# Side-chain changes in a minibinder against a YgiT-type zinc finger

The target is a YgiT-type zinc finger from Methanomicrobiales.

Target sequence: MIPERCSYCKGNLKEGNTEFMVRVGEEVIIIRDIPAYICDQCGEVFFTPDISRKIDKIMEDAHKGRICCKPVAAGEVKLEV

Starting binder sequence: SKERKEELREQLRELLAEFLRDGNLDPANVRKAVDIAKGMPEYKDVLEYILSIVERYPDLNSFYKKVIRNWFAMMIDELEEEIAALEN

All structures and outcomes here come from computation, and none has been measured.

## Helices 3 and 4 across the target face

Trial 1 makes Y49F in the binder's helix 3, where Tyr49 rests against target Arg53 and hydrogen-bonds to target Asp56. The mutation is predicted to improve binding greatly. Phe49 lies across target Ser52, Arg53 and Asp56, and binder Tyr57, Ser62 and Lys66 gain contacts too. A bare ring may settle against this target helix better than one with a hydroxyl to accommodate. This variant becomes the template, the design on which further mutations are made.

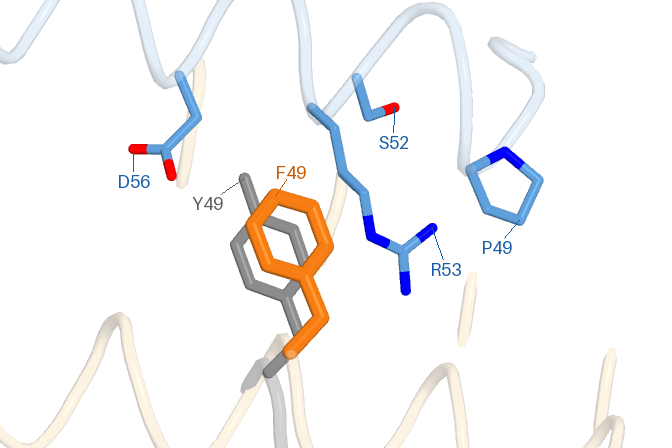
Y49F, with the old side chain in gray, the new one in orange, and target Pro49, Ser52, Arg53 and Asp56 in blue. Dashes in these pictures mark polar contacts in a single prediction; the description keeps to bonds found in a majority of the models.

Trial 2 combines N70Y and W71T in helix 4. Binder Asn70 hydrogen-bonds to target Tyr8, Glu44 and the Val45 backbone, while binder Trp71 touches target Ser52 and bonds to the Phe47 backbone. Together they are predicted to impair binding severely. The variant cannot be placed reliably on the target. Crowding at 70 or lost ring surface at 71 could be responsible.

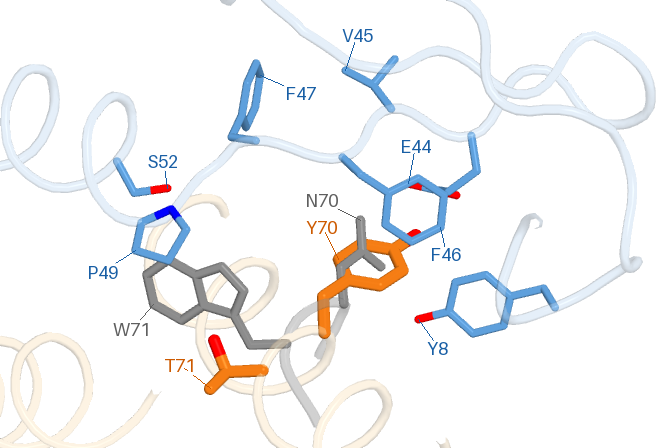
N70Y and W71T overlaid on the template's pose, near target Tyr8, Glu44, Phe47 and Ser52.

Trial 3 pairs F49Q with S62W. Binder Phe49 covers target Ser52, Arg53 and Asp56, and binder Ser62, at the start of helix 4, meets target Phe20. The prediction is strongly impaired binding. Gln49 keeps only Arg53, while Trp62 still meets Phe20. Losing the flat ring at 49 is a plausible cost, though this trial cannot separate the mutations.

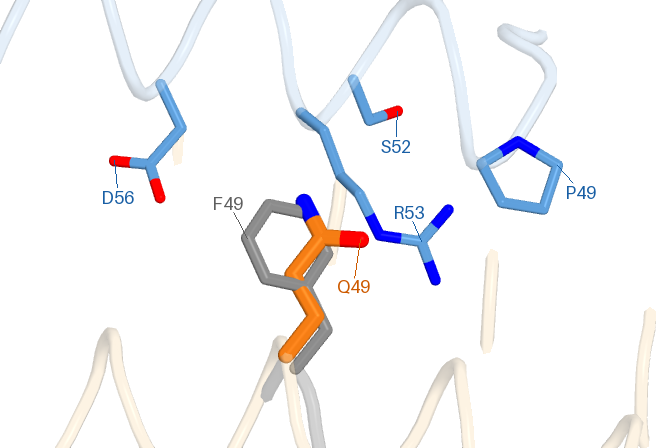
F49Q beside target Pro49, Ser52, Arg53 and Asp56.

In trial 4, R69K replaces a helix 4 arginine that hydrogen-bonds to target Tyr8 and forms a salt bridge with target Glu44. Predicted binding is essentially unchanged, and the template keeps Arg69. The lysine only grazes Tyr8, which suggests that the arginine's polar contacts add little net benefit.

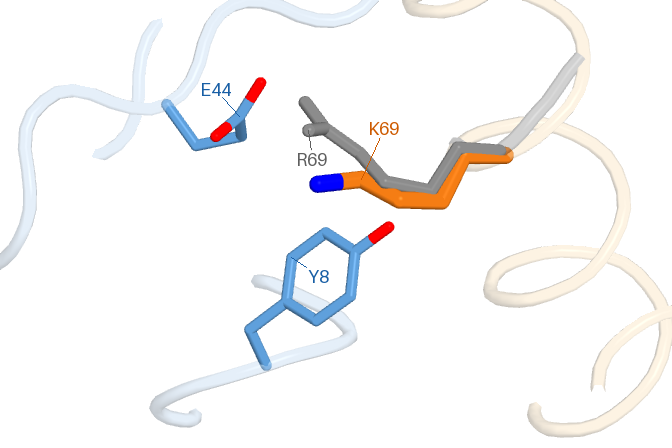
R69K with target Tyr8 and Glu44.

Trial 5 brings K66M and M75Q into helix 4. Binder Lys66 lies along target Phe20 and Val45 and pairs with Glu44, while binder Met75 touches target Met1. The combination is predicted to impair binding. Met66 contacts target Phe20 and Phe47 but cannot form the salt bridge, and Gln75 hardly reaches Met1. Either the lost charge or the lost nonpolar contact could matter.

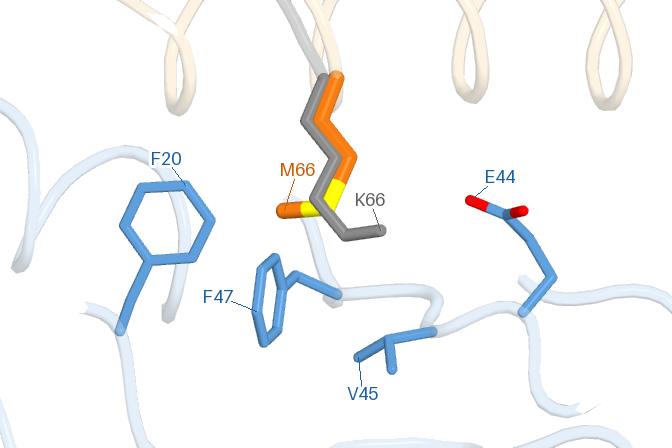
K66M among target Phe20, Glu44, Val45 and Phe47.

Trial 6 is N70D. Besides its hydrogen bonds to target Tyr8, Glu44 and the Val45 backbone, binder Asn70 leans on target Phe46. Binding is predicted to improve, so Asp70 joins the template. It keeps the Tyr8 bond and the Phe46 contact but puts a negative charge near Glu44, so its own contacts do not explain the gain. The benefit may be indirect: binder Lys66, a helical turn away, now bonds to the target's Val45 backbone and reaches Phe47.

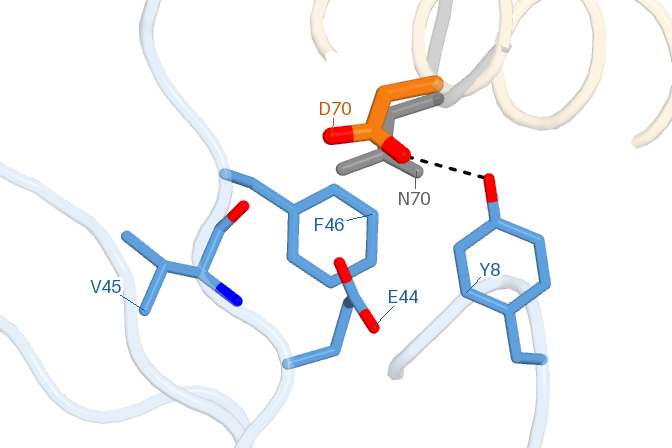
N70D with target Tyr8, Glu44, Val45 and Phe46.

## The rim, the loop before helix 4 and the outer scaffold

Trial 7 introduces D45W in helix 3, where Asp45 only brushes target Arg53. This mutation is predicted to impair binding. Trp45 does rest on target Pro49 and Arg53, but binder Phe63 loses contact with target Ser52. The extra bulk may shift the fit, although the contacts give no firm explanation.

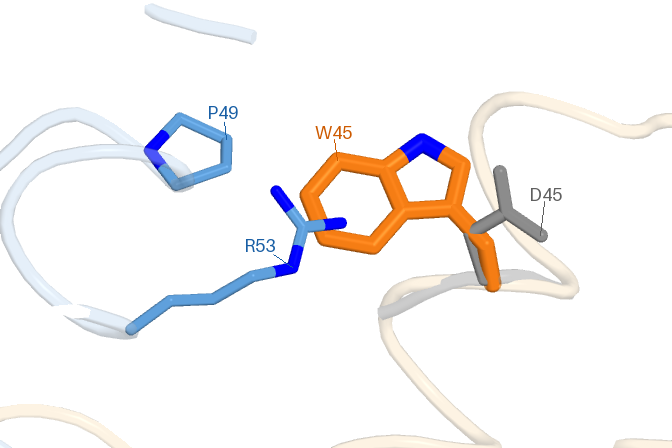
D45W next to target Pro49 and Arg53.

Trial 8, N61S, shortens a binder loop residue that sits against target Val22. Impaired binding is the predicted result. Ser61 makes only glancing contact with target Val22, Arg23 and Met59, so it may be too short to fill the asparagine's place.

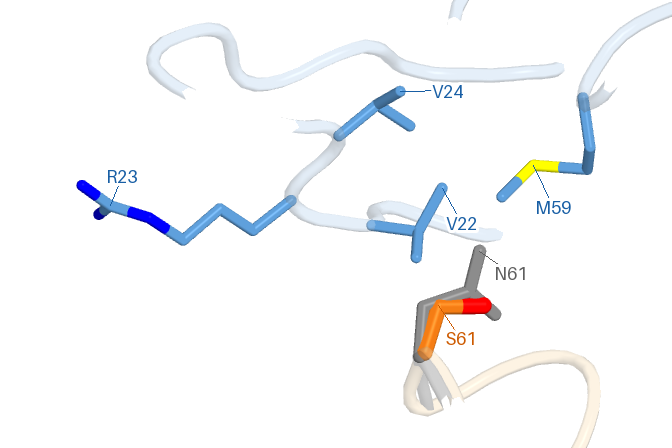
N61S near target Val22, Arg23, Val24 and Met59.

Trial 9 makes N61Q, keeping the amide of the residue that touches target Val22 and adding a methylene. It is predicted to impair binding sharply. Gln61 merely skims Val22 and its surroundings, and binder Lys66 comes away from target Phe20 and Phe47. Asparagine just before a helix often caps it by accepting a backbone hydrogen bond. Serine can do this too and glutamine does it poorly, so capping is a reasonable inference from their order.

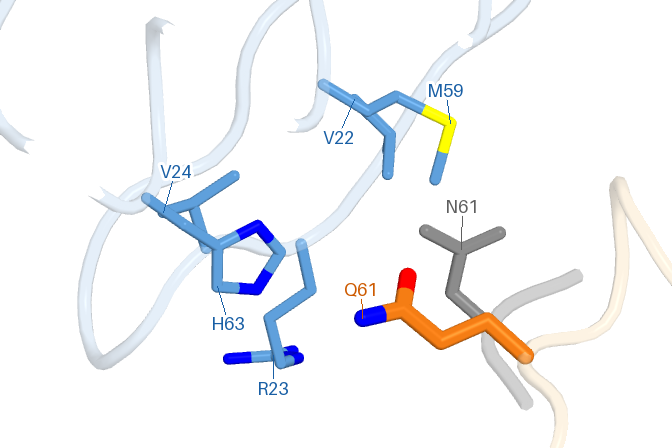
N61Q near target Val22, Arg23, Met59 and His63.

With S62P, trial 10 changes the first residue of helix 4, which in this template lightly touches target Phe20, Met21 and Val22. A large impairment of binding is predicted. Pro62 has no lasting target contact, and binder Lys66 again loses target Phe20 and Phe47. Proline is often tolerated at the start of a helix, but here its rigid backbone may alter how the first turn meets the target.

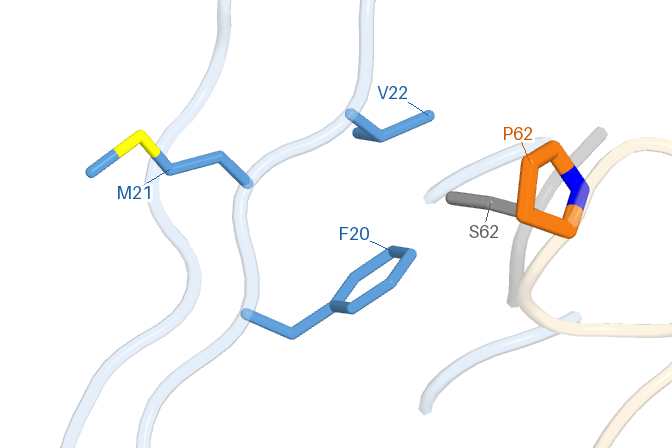
S62P opposite target Phe20, Met21 and Val22.

Trial 11 places K5L in helix 1, where Lys5 has no consistent contact with the target. Binding is predicted to stay about level, and the mutation is not carried forward. Leu5 does not engage the target either, which probably explains the indifference despite some contact shifts elsewhere.

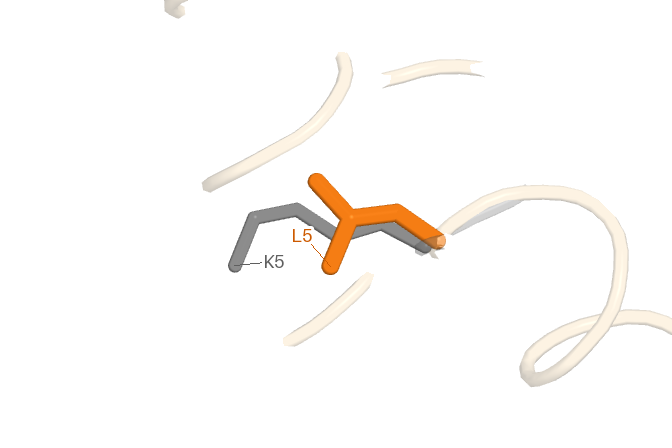
K5L, with no target residue close enough to be drawn.

Trial 12 tests N61L, putting a nonpolar side chain of similar size in place of the asparagine against target Val22. The change is predicted to impair binding heavily, and no dependable bound arrangement emerges. Since Ser, Gln and Leu all fall short, the position seems to need asparagine's particular length and polarity, even beside a hydrophobic target residue.

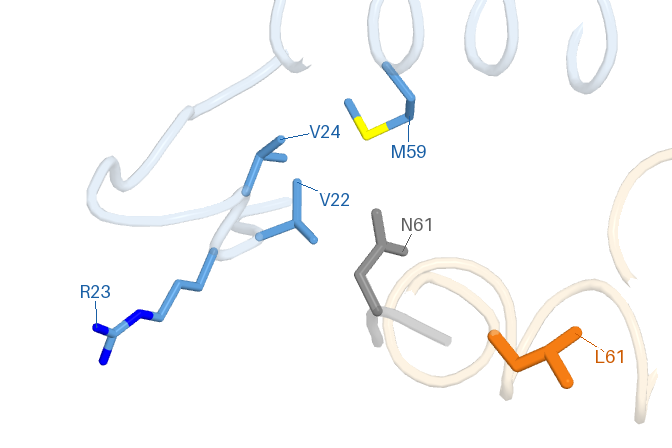
N61L overlaid on the template's pose, near target Val22, Arg23, Val24 and Met59.

Trial 13 combines N61L with D77L. Binder Asn61 touches target Val22, while Asp77, far along helix 4, hydrogen-bonds to target Ser7 and forms a salt bridge with target Lys10. Predicted binding is greatly impaired, and the binder's placement is uncertain. Leucine cannot make Asp77's polar bonds, but N61L alone already has a large effect, so little can be learned about position 77.

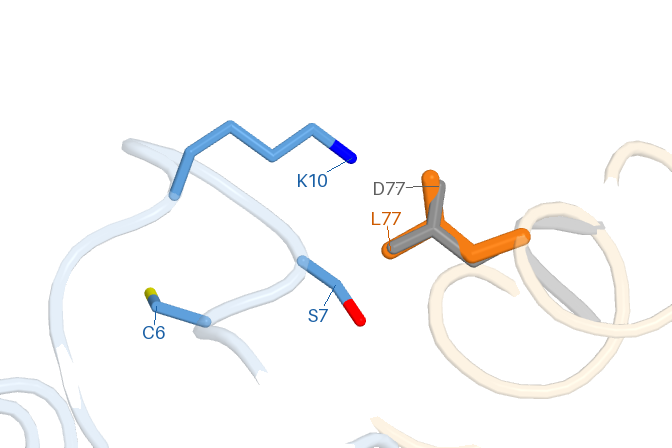
D77L overlaid on the template's pose, near target Cys6, Ser7 and Lys10.

## The aromatic patch and the target's N-terminal loop

Trial 14 makes E42R and F63K. Glu42 in binder helix 3 touches target Met1, and Phe63 in helix 4 nestles among target Phe20, Phe47, Ser52 and Ile55. The pair is predicted to impair binding drastically. There is no trustworthy complex from which to read new contacts. Burying a lysine's charge in that largely hydrophobic pocket is a likely cost, but E42R may contribute too.

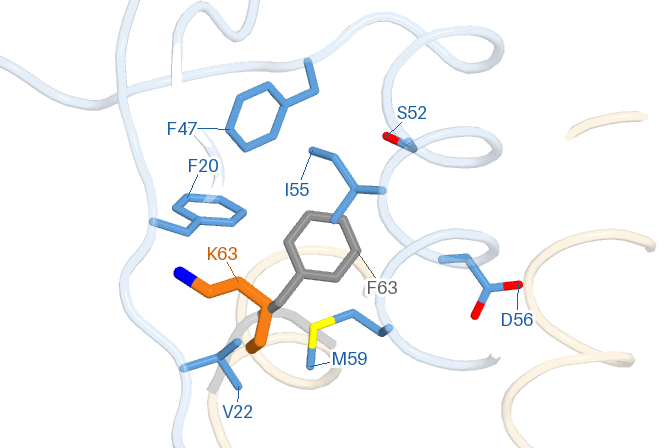
F63K with target Phe20, Phe47, Ser52, Ile55 and their neighbors.

In trial 15, V46M lengthens a helix 3 residue that just reaches target Pro49. The prediction shows no appreciable change in binding, and Val46 stays. Met46 only skirts target Met1 and Pro49, so the longer chain apparently finds nothing useful to fill.

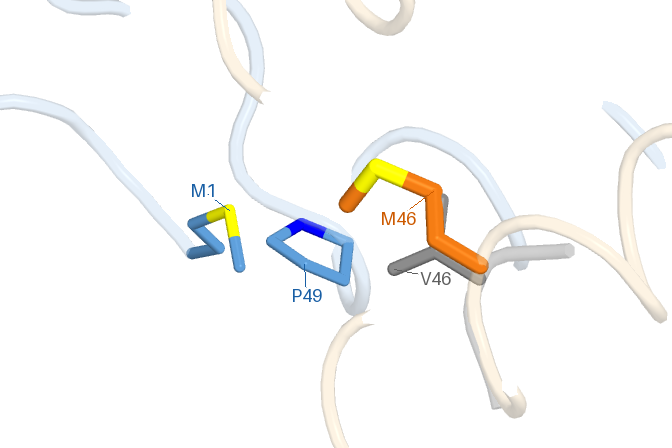
V46M near target Met1 and Pro49.

Trial 16 is K66W. Binder Lys66 now stretches over target Phe20, Val45 and Phe47, bonds to the Val45 backbone and forms a salt bridge with Glu44. Tryptophan here is predicted to impair binding. It keeps the same packing partners and the backbone bond, but offers Glu44 a neutral hydrogen bond. Like the variant containing K66M, this suggests that the positive charge matters, perhaps especially with binder Asp70 close to target Glu44.

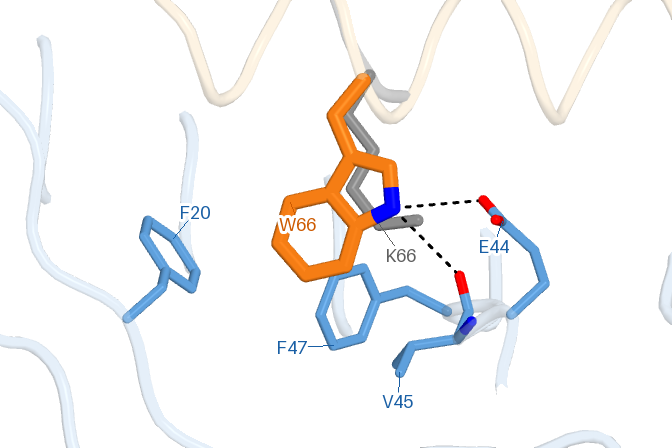
K66W among target Phe20, Glu44, Val45 and Phe47.

Trial 17 uses V67F to enlarge a helix 4 residue in faint contact with target Phe47 and Ser52. Predicted binding remains much the same, leaving the template as it is. Phe67 settles on target Pro49 and Ser52, while binder Trp71 gives up Ser52 for other contacts and binder Met74 and Met75 lose target Ile2 and Met1. The gains and losses may cancel.

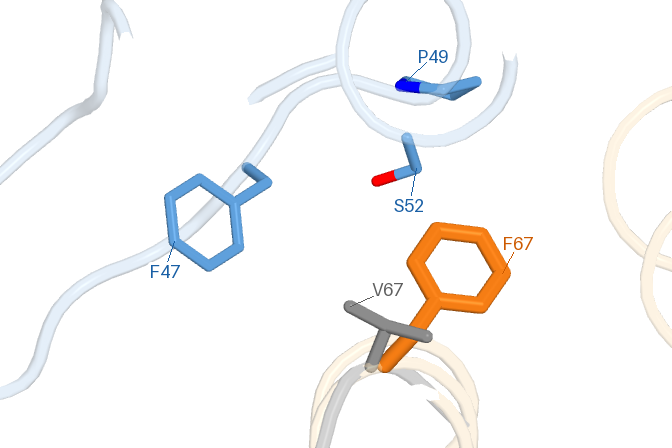
V67F facing target Phe47, Pro49 and Ser52.

Trial 18 tests S62W alone, replacing the serine that brushes target Phe20, Met21 and Val22. It is predicted to impair binding. Trp62 lies against Phe20, but binder Asn61 loses target Val22 and binder Lys66 loses target Phe20 and Phe47. As with proline, the cost seems to come from disturbing the neighbors. S62W may therefore have contributed in trial 3, although the template there differs.

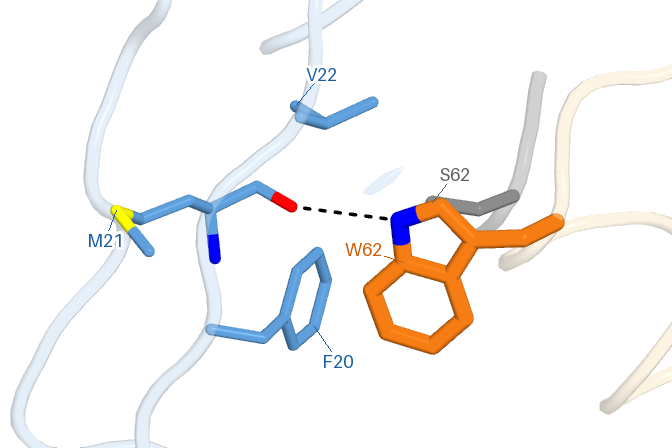
S62W opposite target Phe20, Met21 and Val22.

Trial 19 pairs W71Y and D77Y in helix 4. Binder Trp71 rests on target Ser52, and binder Asp77 makes polar bonds to target Ser7 and Lys10. The mutations are predicted to improve binding, and both enter the template. Tyr71 hydrogen-bonds to target Ser52 and the backbones of Phe47 and Thr48, with its ring against Pro49 and Ser52. Tyr77 trades the polar bonds for packing on target Pro3, Ser7 and Lys10. The new hydrogen bonds, the broader cover of the target loop, or both could account for the gain.

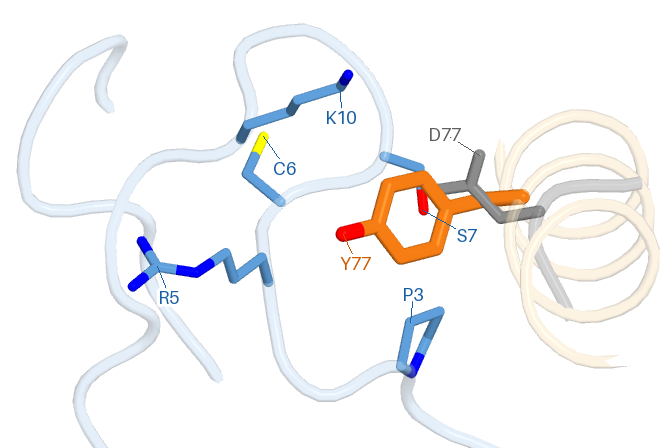
D77Y beside target Pro3, Arg5, Cys6, Ser7 and Lys10.

## The whole interface

The best design overall carries Y49F, N70D, W71Y and D77Y, which together are predicted to improve binding greatly over the start.

Final binder sequence: SKERKEELREQLRELLAEFLRDGNLDPANVRKAVDIAKGMPEYKDVLEFILSIVERYPDLNSFYKKVIRDYFAMMIYELEEEIAALEN

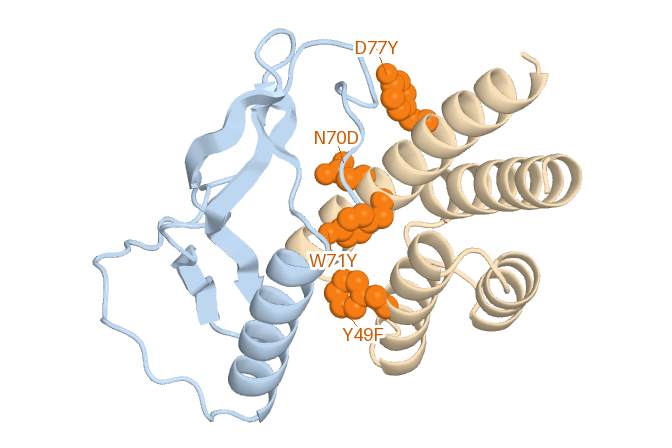
The final complex, with the target in pale blue, the binder in pale orange and the side chains that differ from the start as orange spheres.

The predictions favor a binder whose helix 4 carries most of the interface. Its Phe63 fills the hydrophobic pocket formed by target Phe20, Phe47 and Ile55, with binder Tyr64 alongside on target Asp56 and Met59. Position 66 suits a long, positive side chain that crosses the target's aromatic rings and reaches Glu44. Position 70 suits a compact hydrogen-bond acceptor for target Tyr8, with Asp preferred to Asn. Tyrosines at 71 and 77 are favored as a pair, flanking binder Met74 on target Ile2, Pro3 and Phe46. Outside that helix, the predictions favor Phe at 49 against the target helix and Asn at 61 beside target Val22.

They disfavor Ser, Gln or Leu at 61, Pro or Trp at 62, Trp at 45 and loss of the charge at 66. On the weaker evidence of paired mutations, they also argue against a charge at 63 and against a bulky residue at 70 combined with a small one at 71. The replacements tried at 5, 46, 67 and 69 make little predicted difference. Added bulk is best avoided wherever it draws binder Asn61, Phe63 or Lys66 away from the target.